# A minibinder for RNA 2',3'-cyclic phosphodiesterase

The target, RNA 2',3'-cyclic phosphodiesterase from Gammaproteobacteria: MELARFFLAIAPDELLRGQLASLCATLKPRFATEPWRWVASENYHLTLAFIGTVRRSDIARTAPRLALVMAGLEHFGYRLTRLGCFPDTRRPRAIAALPERQAALESWQVPLVAALEAGGIAVERRAFRAHLTLARWRGRQAPARPLEETIALQGVANAIVMYESRDGRYLPQFTLAAGRGANHAR

The starting binder, 67 residues long: MSIDLSLAKPEDVVREWIEVIKEAKKSRGGEVVDKLMRILIRAIKKYGIEDILKEYLEELRKILSSS

Modelled complex:
Amino acid sequence: MELARFFLAIAPDELLRGQLASLCATLKPRFATEPWRWVASENYHLTLAFIGTVRRSDIARTAPRLALVMAGLEHFGYRLTRLGCFPDTRRPRAIAALPERQAALESWQVPLVAALEAGGIAVERRAFRAHLTLARWRGRQAPARPLEETIALQGVANAIVMYESRDGRYLPQFTLAAGRGANHAR
Amino acid sequence: MSIDLSLAKPEDVVREWIEVIKEAKKSRGGEVVDKLMRILIRAIKKYGIEDILKEYLEELRKILSSS
């Protein structure tokens, strides 16, 4: 039986992904003297559930259950309005884009975590703090410059992805679409 | 890999949501259960599957009660 590390997430749409990549290109010179590792744009994501190390077969079996739950969920738009350090400015581990409000993300996060647990998958319990990581801190000492800025970016949540995390790469295992939004009913 | 949900049977969708709500009642509490019930009701109306819900009405009422 093969074990691997997994997490469930929303990937940004192509427009938002490009905007975030462009934002990072403007940020990199400001932080060039500190050991930040900038996340490749194909790896941008908003994590909904941290699963950790489980059998691949157990993850494969979640797909039909999650798909049926996703059929009952609707697309929603979200806004990323802050650029800042995560978890906080005193001990940053990451530079992240942060949502204005996470209630809409919780409307997906709550039922999806419940569905994983109902299917026997343990999910790491912690307060849900939505963030999209742009860079990770690699230094031994705290960075010299906290970052806090206002941004105005928008995304659409229309699917979830089950990712394997292996050697710093995020490998999609399956993608499940949400049910239609009201605007698509036409 | 993407899964096409256009072929999902309505009763399977309702049954899975009910199981998710039941687990949430055990592990998370009434506010979460209320949110999940509102999401289920909205999905049922949107997809026109109210007839399927009749088969699960007693089970849903048990979930909504505190008993």

The site centres on two target helices. One presents Ala67, Leu68, Val69, Ala71 and Gly72, the other Val110, Pro111, Ala114 and Ala115. Around this largely nonpolar surface lie the target's charged Arg65, Glu74, Glu117 and Arg125. The binder covers it with helices 1 and 2, while its N-terminal tail meets the target strand at Thr175.

All structures and effects described here come from computation, not from measurement. Each mutant is built from and compared with the incumbent, the best design so far, and swaps always refer to the binder.

## The end of helix 1 and the charged rim

E23K reverses the charge of binder Glu23, a helix 1 residue resting against target Ala118. Computed binding is essentially unchanged, and the starting design stays. The lysine keeps that contact and hydrogen-bonds to the Ala118 backbone, but it also approaches target Arg65, so repulsion may cancel the benefit.

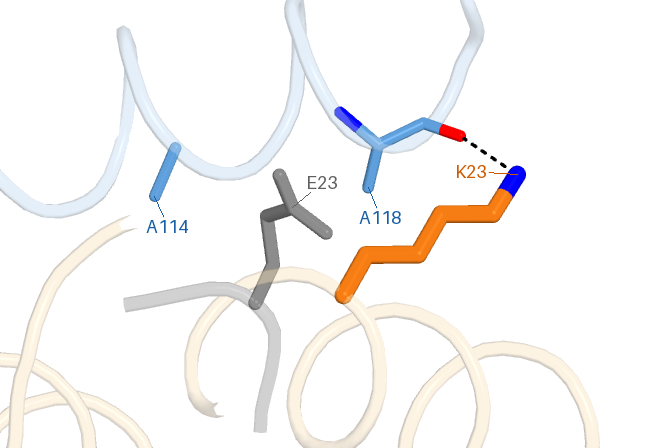
E23K beside target Ala114 and Ala118, with the old side chain gray, the new one orange and target residues blue. In every panel, a dashed line is a polar contact in that particular model; a bond that most other predictions lack is treated as absent in the text.

The next mutant pairs R28L with R42Y. Binder Arg28 lies in a loop near the like-charged target Arg125, and binder Arg42, in helix 2, forms a salt bridge with target Glu74. The result is a predicted loss, and both swaps are dropped. The mutant cannot be placed reliably on the target, so its contacts offer no explanation and neither swap can be singled out.

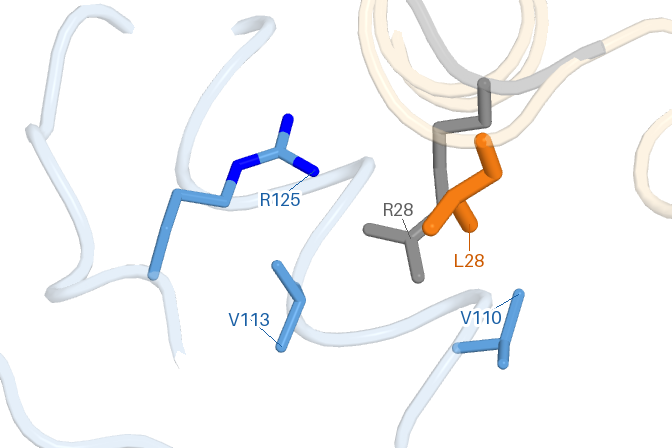
R28L, laid onto the earlier design's pose, with target Val110, Val113 and Arg125.

E23K returns alongside S27K, replacing both the binder glutamate at target Ala118 and binder Ser27, a helix 1 residue with no lasting partner. This mutant scores level with the incumbent and is set aside. Binder Lys23 behaves as before, while Lys27 ends up near target Arg125, where another positive charge probably has little to offer.

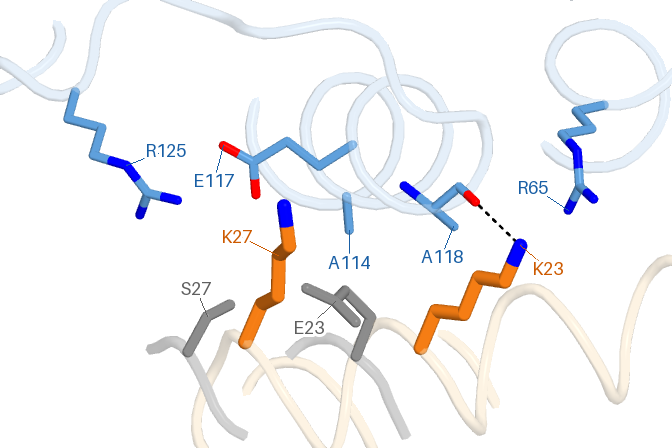
E23K and S27K among target Arg65, Glu117, Ala118 and Arg125.

S27R puts arginine in place of the same unengaged serine. Computed binding goes up sharply, and the mutant becomes the incumbent. Binder Arg27 lies against target Glu117. Elsewhere, binder Leu5 gains target Leu68 and binder Leu40 gains target Leu68 and Val69, while binder Trp17 loses its packing with Val69. The long side chain and broad guanidinium group plausibly suit the acidic rim and help settle the wider interface.

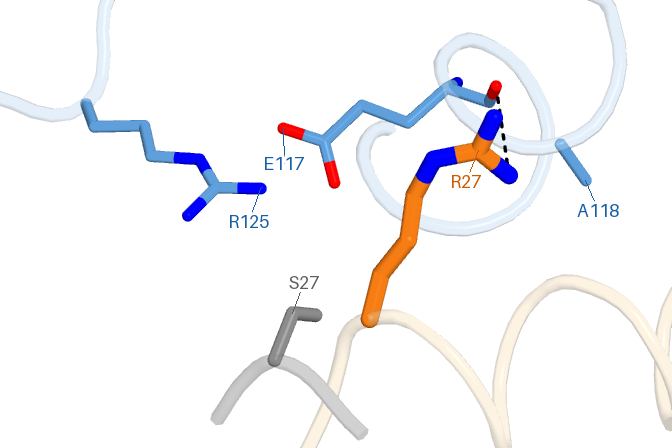
S27R with target Glu117, Ala118 and Arg125.

## The nonpolar centre and its border

I39V trims binder Ile39, which reaches from helix 2 to target Val69, Gly72, Leu73 and Pro111. The predicted effect is neutral, so isoleucine remains. Valine touches the same residues, suggesting that the extra methyl group is dispensable.

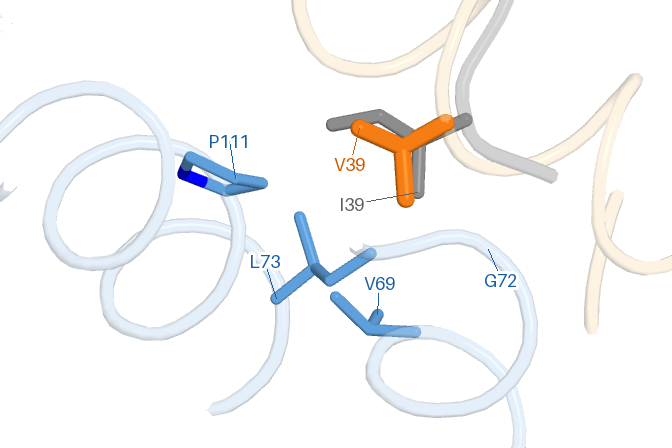
I39V facing target Val69, Gly72, Leu73 and Pro111.

At the border, R27K exchanges the binder arginine lying on target Glu117 for another cation. The mutant is predicted to bind more weakly, and arginine is retained. Lysine hydrogen-bonds to the Glu117 backbone but gives up the packing. Together with the earlier lysine at this position, this suggests that charge alone is insufficient and that arginine's shape matters.

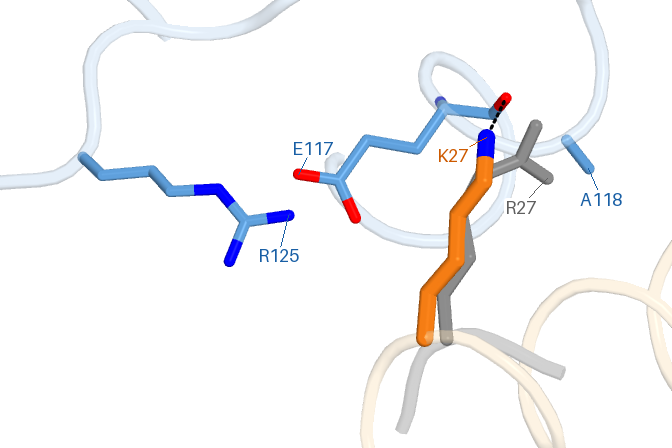
R27K near target Glu117, Ala118 and Arg125.

A43I enlarges binder Ala43 in helix 2, which in the incumbent touches target Leu68 and Ala71. It brings a predicted gain and is carried forward. The isoleucine sits over target Gly72, and the binder shifts. Its Val13 reaches target Ala71, and its Trp17 leaves target Leu68 to pack against Val69 and hydrogen-bond to that residue's backbone. Binder Val20 and Val32 lose target Arg65 and Val110, respectively. Glycine leaves room for a bulky neighbour, so the gain may come from filling that space, from reseating the tryptophan, or both.

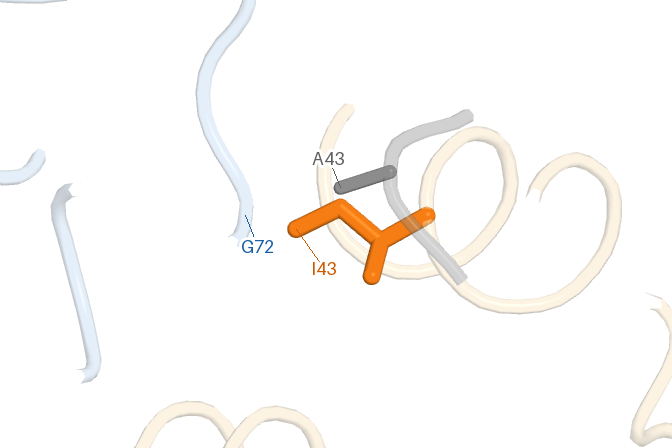
A43I at target Gly72, with the old binder laid onto the new pose.

## Along the target helix around Val110 and Ala114

V20I and D34N come together. Binder Val20, in helix 1, touches target Ala114 and Ala115, whereas binder Asp34, in helix 2, has no stable contact. Computed binding holds steady, and neither swap is kept. Isoleucine extends to target Val69 and Pro111, and the asparagine remains unengaged. The added contact apparently contributes little where valine already fits.

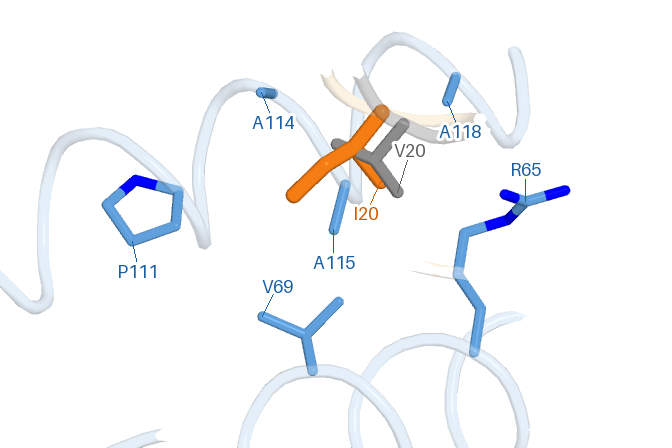
V20I amid target Val69, Pro111, Ala114 and Ala115.

V20R replaces that valine, still on target Ala114 and Ala115, with a long charged side chain. The mutant scores far below the incumbent and is discarded. Arginine keeps Ala114 and forms a salt bridge with target Glu117, but the binder moves. Its N-terminal region gains target Pro64, its Val13 loses target Ala71, and its Glu16 loses packing with target Arg65 and Leu68. The compact nonpolar patch probably cannot house arginine without displacing the helix, at a cost the salt bridge does not repay.

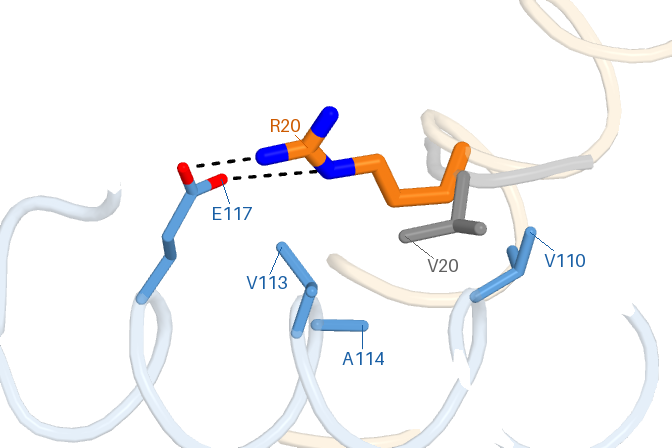
V20R with target Val110, Val113, Ala114 and Glu117, the old binder laid onto the new pose.

K35M changes a helix 2 lysine that leans on target Val110, and the accompanying Y56H changes a helix 3 tyrosine with no persistent target contact. The pair is predicted to bind more tightly, and both swaps enter the incumbent. Binder Met35 spans target Glu106, Ser107 and Val110, while binder His56 finds no partner. A backbone hydrogen bond between binder Arg27 and target Arg125 disappears, as does the contact of binder Ile39 with target Pro111. Methionine's flexible, uncharged chain is the likelier contributor, although the swaps are not tested separately.

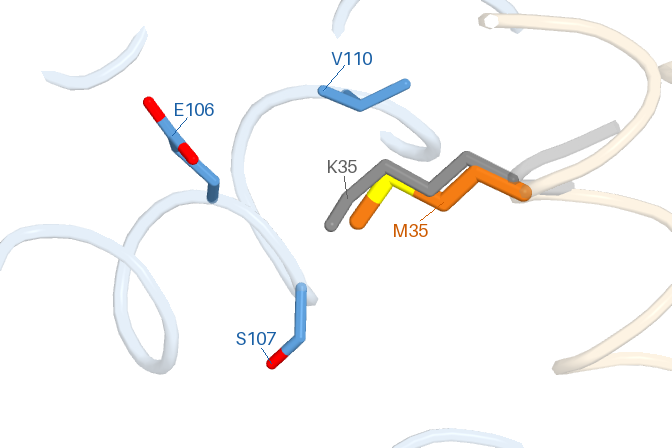
K35M alongside target Glu106, Ser107 and Val110.

V20I, again replacing the valine on target Ala114 and Ala115, is now combined with K45E at a helix 2 position that lacks a regular partner. Computed binding goes down, and the incumbent stands. Isoleucine again adds target Val69 and Pro111, the glutamate stays unengaged, and binder Met35 loses target Ser107. Since V20I is tolerated with D34N, suspicion falls on the charge reversal, but the contacts do not establish a cause.

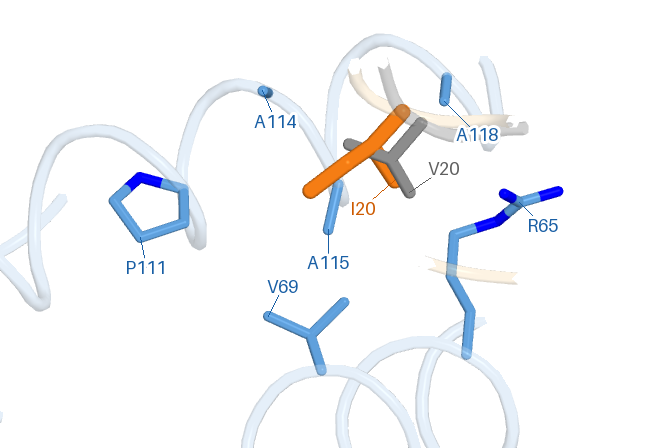
V20I, from the mutant with K45E, near target Val69, Pro111, Ala114 and Ala115.

## The flanks of helix 2

V32Y and R42K alter helix 2 residues that only graze the target, binder Val32 at target Val110 and binder Arg42 at target Glu74. There is no appreciable predicted change, and neither is adopted. Tyrosine covers target Val110 and Ala114 and hydrogen-bonds to the Val110 backbone, while the lysine holds no contact. Binder Leu36 gains target Ala114 and binder Ile39 regains target Pro111, but binder Met35 loses target Ser107. These gains and losses may offset one another.

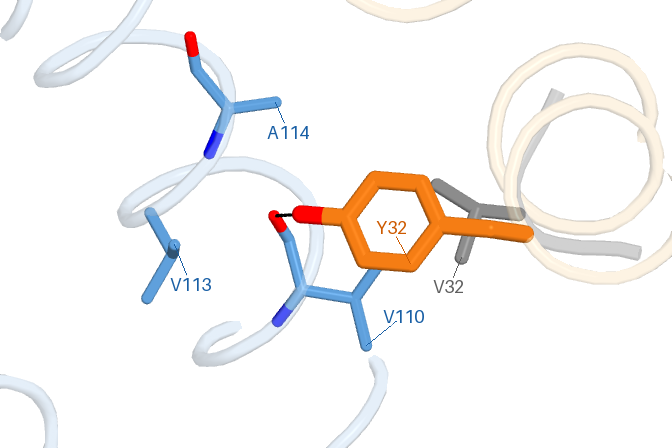
V32Y beside target Val110, Val113 and Ala114.

K46S shortens binder Lys46 in helix 2, which by now only brushes target Glu74, Gly179 and Arg180. The mutant scores about the same as the incumbent, which keeps its lysine. Serine makes no sustained contact, implying that those glancing interactions are worth little.

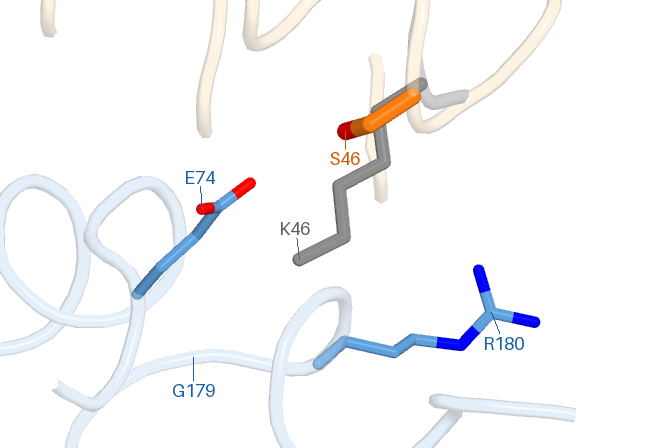
K46S with target Glu74, Gly179 and Arg180.

## The middle of helix 1

Another mutant joins V20I, at the contact with target Ala114 and Ala115, to K46S at the loosely held edge. The predicted effect is negligible, and the incumbent is unchanged. Isoleucine once more adds target Val69 and Pro111, and serine skims target Gly181 and Ala182. Binder Glu23 reaches target Glu117, and binder Arg27 recovers its backbone hydrogen bond with target Arg125. Here too, extra bulk at position 20 seems tolerated without being useful.

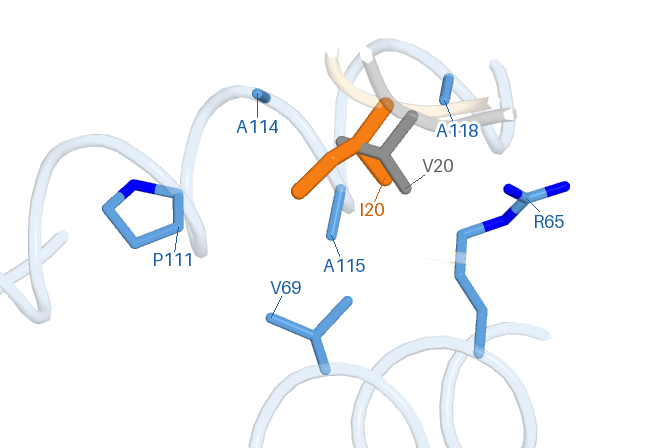
V20I, from the mutant with K46S, near target Val69, Pro111, Ala114 and Ala115.

W17M replaces binder Trp17, which nestles against target Val69, Leu73 and Pro111 and hydrogen-bonds to the Val69 backbone. The predicted effect is negative, so tryptophan stays. Methionine touches target Leu68 instead, and the binder shifts. Its Leu5 and Val13 also settle on Leu68, with Val13 leaving target Ala71. Its Val20 trades target Ala114 for Ala118, and its Glu16 loses packing with target Arg65. The indole likely fixes the helix in place through a rigid surface and a hydrogen-bond donor, both of which methionine's side chain lacks.

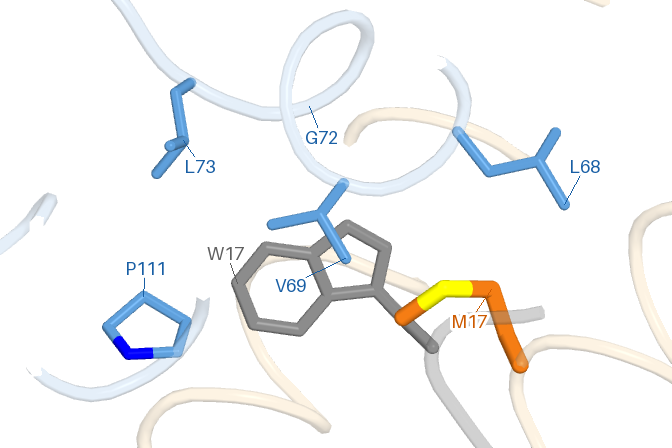
W17M among target Leu68, Val69, Gly72, Leu73 and Pro111.

## The whole interface

The best design carries S27R, K35M, A43I and Y56H. It is predicted to bind far more tightly than the start, and its interface is modelled with confidence.

Its sequence: MSIDLSLAKPEDVVREWIEVIKEAKKRRGGEVVDMLMRILIRIIKKYGIEDILKEHLEELRKILSSS

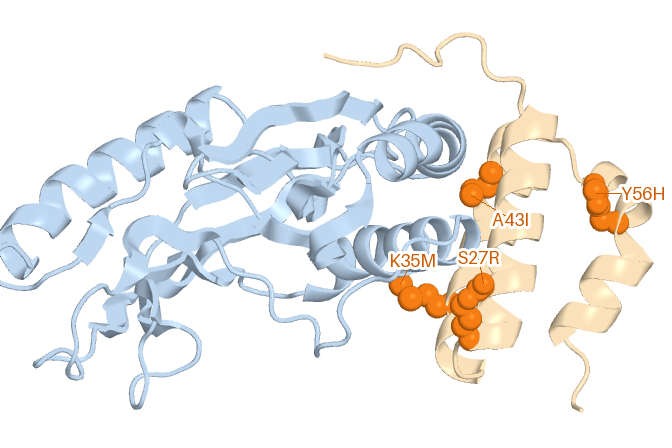
The final complex, with the target pale blue, the binder pale orange and the side chains changed by S27R, K35M, A43I and Y56H as orange spheres.

The predictions favor a binder with a well-fitted nonpolar centre: tryptophan at 17 against target Val69, valine or isoleucine at 20 over target Ala114 and Ala115, and isoleucine at 43 over target Gly72. At the rim they favor arginine at 27 against target Glu117 and probably methionine at 35, tested only with Y56H. The final model also retains the tail's backbone pairing with target Thr175 and the salt bridge from binder Glu16 to target Arg65, though no swap tests either directly.

Binder positions 23, 39 and 46 tolerate the swaps tried. The predictions disfavor arginine at 20, methionine at 17 and lysine in place of Arg27, as well as the pairs R28L with R42Y and V20I with K45E. On this surface, an added contact or salt bridge does not by itself raise computed binding, and a side chain is best judged by how it seats the rest of the binder.